# Reshaping a nanobody against an Oceanospirillales Se/S carrier-like protein

The nanobody covered a patch formed mainly by one helix, the short loop after it and the strand near the target's C terminus. That target was a putative Se/S carrier protein-like domain-containing protein from Oceanospirillales. Every structure and binding outcome here was computed, and none was measured.

Target sequence: MKRAFILLNNMRSAIKAEAWCREQSIACEVIPVPRQLSSECGMCLEIDSERADHVQKQLLAAGFSLTLAYL

Starting nanobody: EVQLVESGGGLVQPGGSLRLSCAASGFSSTIDFMAWFRQAPGKEREGVSGIDIGDGGTYYADSVKGRFTISSDNAKNTVYLQMNSLRPEDTAVYYCARYIFIRTSMLIKVANIYWGKGTLVTVSS

A model of the two together, with the target as the first chain:
Amino acid sequence: MKRAFILLNNMRSAIKAEAWCREQSIACEVIPVPRQLSSECGMCLEIDSERADHVQKQLLAAGFSLTLAYL
Amino acid sequence: EVQLVESGGGLVQPGGSLRLSCAASGFSSTIDFMAWFRQAPGKEREGVSGIDIGDGGTYYADSVKGRFTISSDNAKNTVYLQMNSLRPEDTAVYYCARYIFIRTSMLIKVANIYWGKGTLVTVSS
């Protein structure tokens, strides 16, 4: 089962993106960035992997800067 | 060279309509996503609408739902924003954005974003 993550520039952006997702009824969770994806500490959103491309586009269209990652 | 050219901006009265166009050139074929943003004076740039060129899926900010319609003509590499029932608060410079998705590793997908220069829309009586 693949896991999908939205990586954002900082914690403030991750909190904003989580709030935006909640307003749109998009399931997500703020978690620490997995070590496999970054050697630096930080926060990201975990999202449903089957919806990941759609969620990425929604967030991009809302103005967020992000990277989509899978594990 | 990547270029995005917006057109169709202008002065219109409240309740009026405008159609914006964004013609894209210089892009190689990949999965494309295009969007409209706007920035009013003294405010942050905000997203307006987006379209997935591949499957035609569309996205709208709540403030424009029901009034604005995004569409594409893939043969012309052009995206349109039909703006109806315009209000003074829609006054802004409207920017076209194109996203090119790039897989930088087996695990990582990023989006490079290309911006147009903008077209001014003024809604005023």

Numbering runs sequentially along each chain, without an antibody scheme. Each variant was built on the best design so far, called the template.

## G50->R

G50, in the binder's CDR2, only grazed target A61. Relative to the template, G50->R made the nanobody a far poorer predicted binder. No reliable pose emerged, but arginine was probably too large for a position so close to the helix. Glycine stayed.

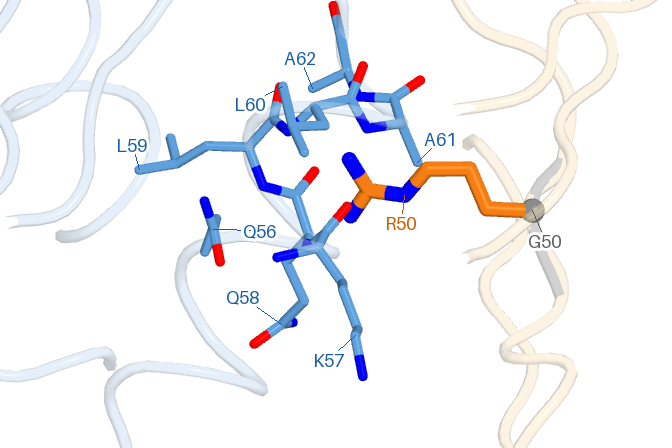
G50->R laid onto the template's pose beside target Q56 to A62, with the old residue gray, the new one orange and the target's residues blue. These views use one predicted model apiece and draw its polar contacts as dashes; the discussion ignores those that don't recur across predictions.

## L107->P

L107, in CDR3, lay against target Y70 and shared a main-chain hydrogen bond with it. Carrying L107->P, the nanobody was impaired in predicted binding and was set aside. Its placement was uncertain. Proline lacks an amide hydrogen and restricts the backbone, so it may have disturbed pairing with the target's strand.

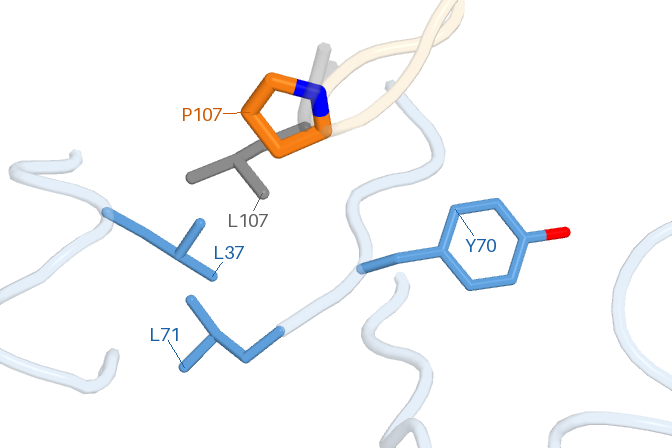
L107->P with target L37, Y70 and L71.

## L107->N

The same leucine, paired with target Y70, was next replaced by asparagine. Predicted affinity rose, and this variant became the template.

N107 now rested on target T67, and the strand pairing had slipped by one residue: binder M106 bonded to target Y70, and binder I108 to target L68. Binder D62 gained a hydrogen bond to target Q24, while binder K109 lost its salt bridge to target D53. The benefit may have come from the new register more than from asparagine itself.

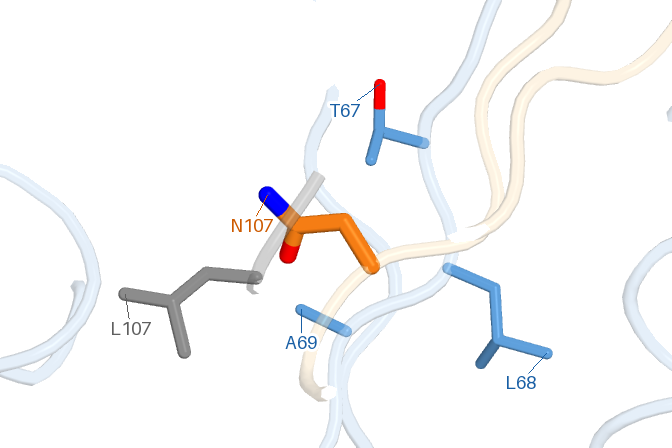
L107->N with target T67, L68 and A69, the old binder laid onto the new pose.

## F33->W, F101->Y and N107->Y

This variant enlarged F33 in CDR1 along with F101 and N107 in CDR3. On the target, F33 had touched K57, L60 and A61, F101 had touched K57 and L60, and N107 had met T67. The combination was computed to be strongly affinity-lowering and was dropped.

Y107 reached target L37, T67 and A69, but W33 lost target L60 and Y101 lost target K57. Hydrogen bonds from binder Y59 and D62 also disappeared. Extra bulk over the helix may have been responsible, although no swap was isolated.

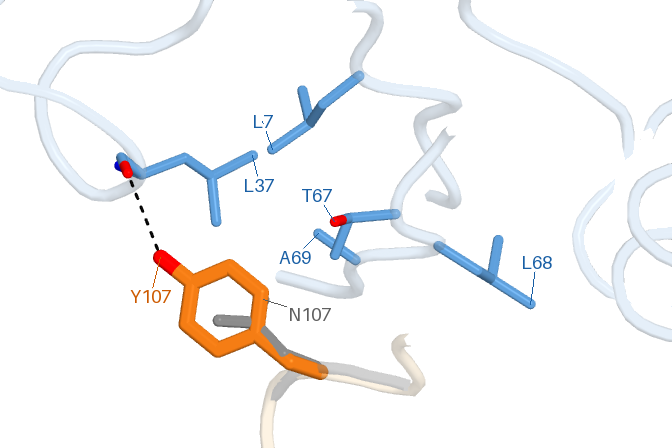
N107->Y with target L7, L37 and T67 to A69.

## F33->L, Y59->F and I108->L

Before these swaps, binder F33 covered target K57, L60 and A61. Y59, in CDR2, hydrogen-bonded to target H54 and also touched K57 and Q58, while binder I108 held target Q56 and L68 through its backbone. The variant was predicted to lose affinity, so the template stood.

L108 kept its backbone bonds and added packing against target D53 and Q56. L33 gave up target A61, and F59, lacking the hydroxyl, lost target H54. The cost could not be assigned to any one change.

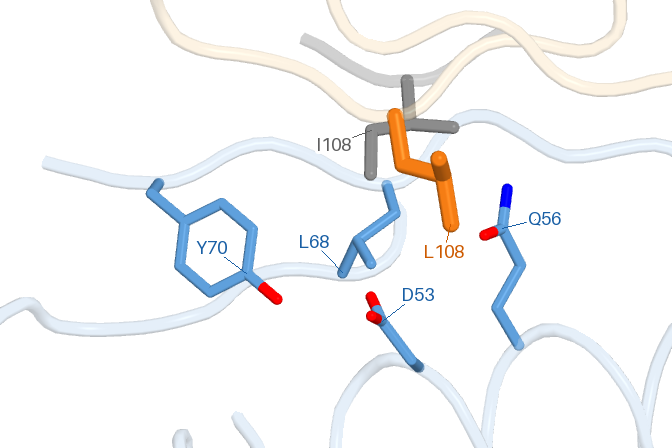
I108->L with target D53, Q56, L68 and Y70.

## K109->D

Binder K109 leaned on target T67, and this swap reversed its charge. It made the nanobody a much poorer modelled binder than the template and was discarded.

D109 sat near target D53 and took up the backbone bond to target L68, while binder M106 lost its bond to target Y70. CDR3 appeared to have slid back toward its original register. That slip and the repulsion between carboxylates could both have contributed.

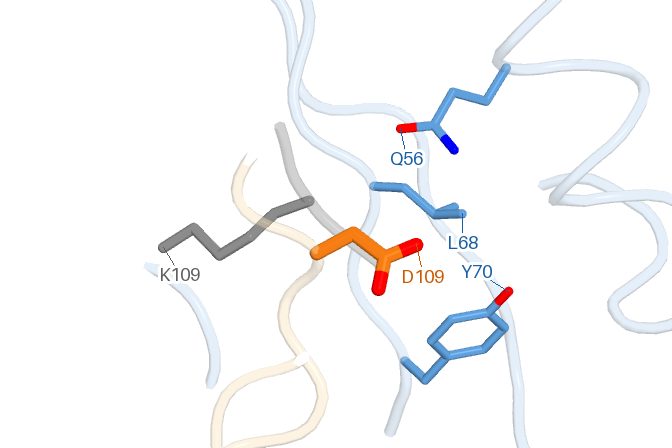
K109->D with target Q56, L68 and Y70, the old binder laid onto the new pose.

## F33->L

Here leucine alone replaced the binder ring that covered target K57, L60 and A61. With F33->L, the nanobody was improved in predicted binding, and the swap joined the template.

L33 kept target K57 and L60, while binder Y59 left target H54 and K57 for W20, A61 and A62. A smaller hydrophobic side chain plausibly let the neighbouring tyrosine settle better. The earlier loss with L33 therefore probably involved its companions, Y59->F or I108->L.

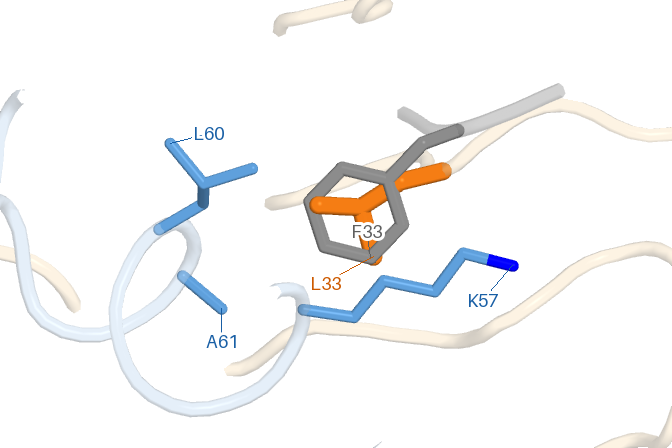
F33->L with target K57, L60 and A61.

## G50->W

Binder G50, still just brushing target A61, was changed to tryptophan. Predicted affinity fell sharply, and glycine was retained.

The indole found target W20, but the nanobody shifted, pulling binder L33 off target L60 and binder F37 off target G63. Together with the arginine result, this suggested that the helix needed the space glycine left open.

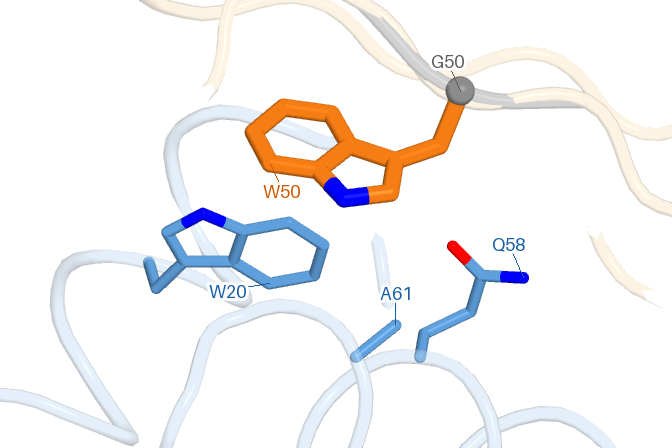
G50->W with target W20, Q58 and A61, the old binder laid onto the new pose.

## Y59->L

Binder Y59 lay across target W20, A61 and A62. Its swap to leucine came out as strongly affinity-lowering in the prediction and was not kept. There was no dependable pose to inspect, but leucine probably could not cover this patch as a flat ring did.

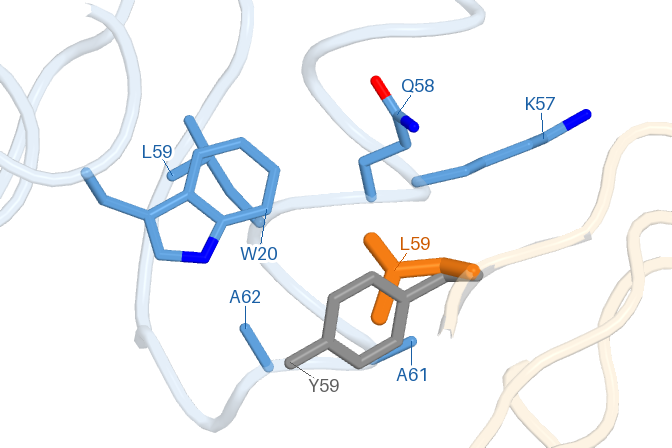
Y59->L laid onto the template's pose near target W20, Q58, A61 and A62.

## Y99->N

Y99, in CDR3, pressed against target L60 and hydrogen-bonded to its backbone. The Y99->N variant was expected to lose a great deal of affinity, and the template was unchanged. The complex was not modelled convincingly. Asparagine can form hydrogen bonds, but was presumably too short to make this one.

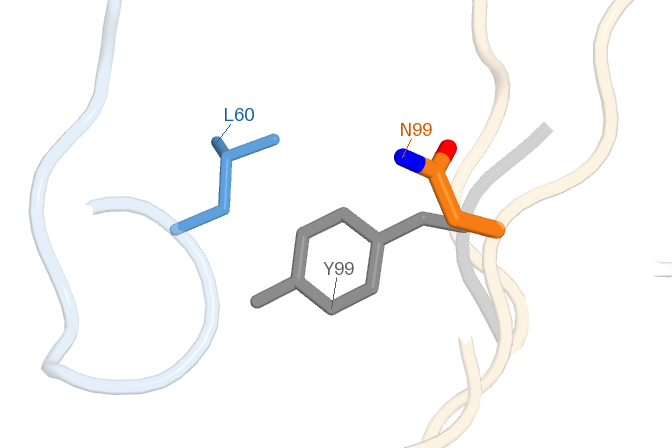
Y99->N laid onto the template's pose beside target L60.

## Y99->R

Arginine was then tried in place of the same tyrosine on target L60. This made the nanobody a far weaker predicted binder than the template, so tyrosine remained. Again the pose was unresolved. Length and hydrogen-bond donors were apparently insufficient without the rigid, uncharged ring.

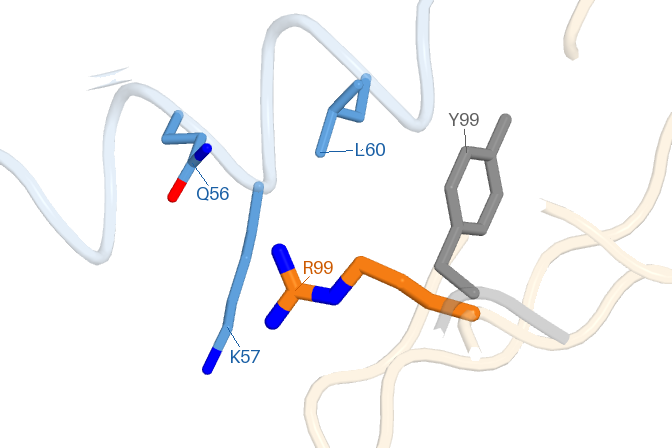
Y99->R laid onto the template's pose beside target Q56, K57 and L60.

## Y59->V, Y99->S and I108->T

These swaps shrank binder Y59, which covered target W20, A61 and A62, and binder Y99 and I108, which held target L60 and L68 respectively. Carrying all three, the nanobody was severely impaired in computed binding and went no further. It could not be placed reliably. Losing both tyrosines was the likely cause, given their single swaps, while threonine's effect remained unknown.

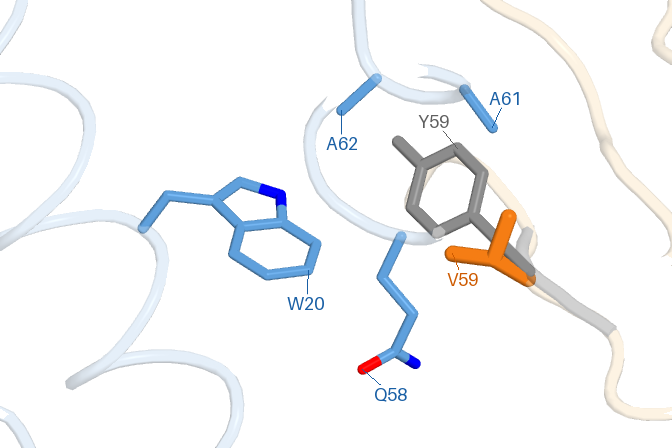
Y59->V laid onto the template's pose near target W20, Q58, A61 and A62.

## D52->Q

D52, in CDR2, formed a salt bridge with target K57 but also sat near the acidic target D53. When glutamine replaced it, predicted affinity dropped steeply, and aspartate was kept. No trustworthy pose resulted. The salt bridge was probably worth more than relief from the nearby like charge, though glutamine's extra length may also have mattered.

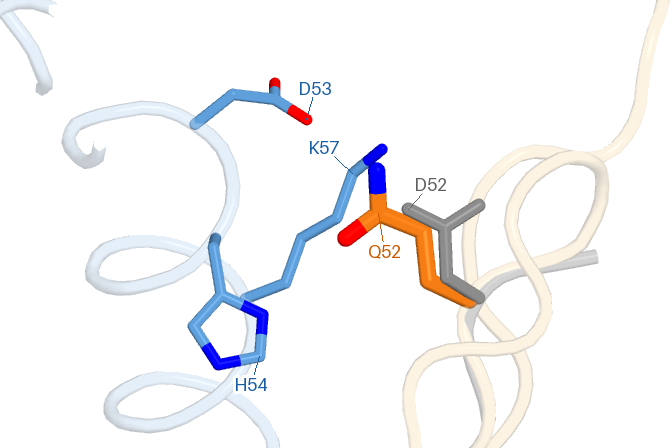
D52->Q laid onto the template's pose near target D53, H54 and K57.

## I108->V

Binder I108 touched target L68 and made backbone hydrogen bonds to it and to target Q56. Trimming it to valine was computed to be affinity-enhancing, giving a new template.

V108 preserved those interactions and also nestled against target Q56, while binder N107 eased away from target T67. Valine keeps the beta-branching that suits a strand, and its smaller size may have allowed a closer fit.

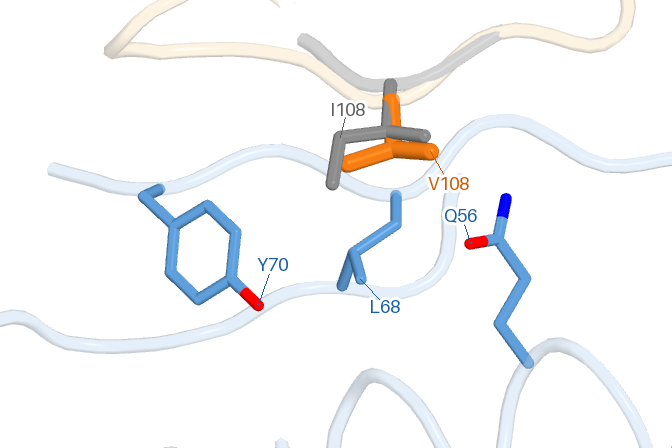
I108->V with target Q56, L68 and Y70.

## S105->G

S105, in CDR3, hydrogen-bonded through its backbone to target K2. The S105->G variant was predicted to lose affinity and was not carried forward.

G105 made no lasting contact, and binder V108 lost its packing against target Q56, although binder M106 gained contacts with target K2 and Y70. Since the lost bond came from the main chain, glycine may have acted by loosening the loop.

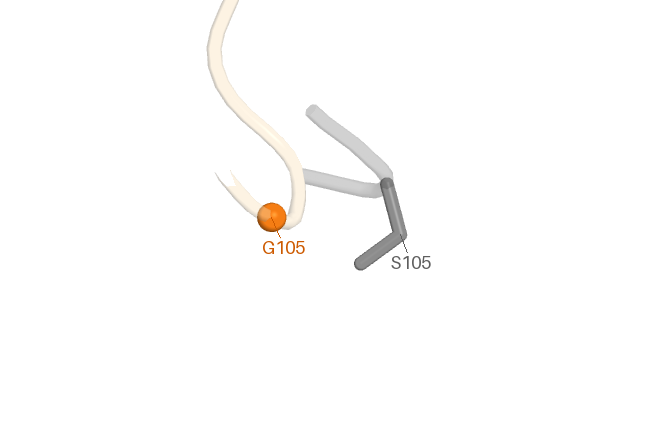
S105->G, with no target residue near enough to be drawn.

## F101->L, M106->G and N107->L

Within CDR3, F101 rested on target K57 and L60, M106 paired with the backbone of target Y70, and N107 merely skimmed target T67 to A69. Together, the swaps made the nanobody a better predicted binder than the template, and all were kept.

L101 only brushed the helix, G106 maintained the bond to target Y70, and L107 settled on target A69. Leucine at 107 thus had a different partner from the one it began with, which may explain why it now fitted. No swap could be credited separately.

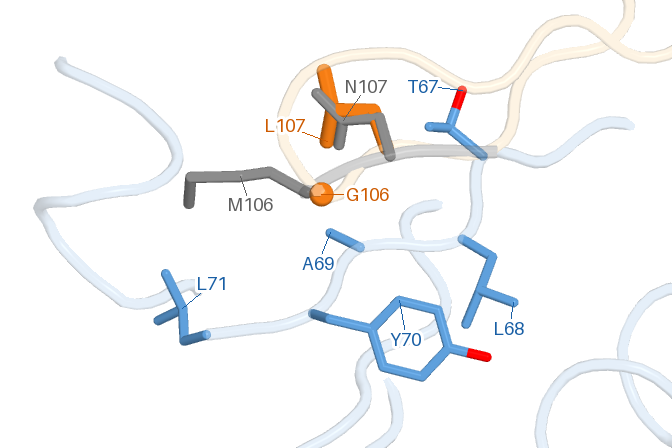
M106->G and N107->L with target T67 to L71.

## F33->L, F101->L, M106->G and I108->V together

That last variant was the best overall, with a confidently modelled interface and far better predicted binding than the start. It carried four net swaps, position 107 having returned to leucine.

Final nanobody: EVQLVESGGGLVQPGGSLRLSCAASGFSSTIDLMAWFRQAPGKEREGVSGIDIGDGGTYYADSVKGRFTISSDNAKNTVYLQMNSLRPEDTAVYYCARYILIRTSGLVKVANIYWGKGTLVTVSS

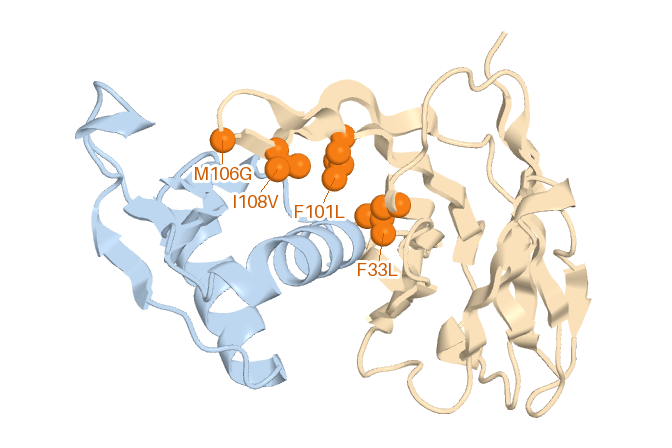
The whole final complex, with the target pale blue, the binder pale orange and side chains that differ from the start as orange spheres.

Over the target's helix, the predictions favored tyrosine at binder 99 to grip target L60, tyrosine at 59 to cover target W20, A61 and A62, and aspartate at 52 to pair with target K57. Leucine was preferred to phenylalanine at binder 33, while framework F37 covered target A61 and G63.

Along the target's strand, they favored backbone pairing from binder 106 to target Y70 and from binder 108 to target L68, with a compact valine at 108. Serine at binder 105 and lysine at 109 were worth keeping. The changes to avoid in the binder were bulk at 50, loss of either tyrosine ring or the charge at 52, glycine at 105, proline at 107, and an acidic residue at 109 near target D53.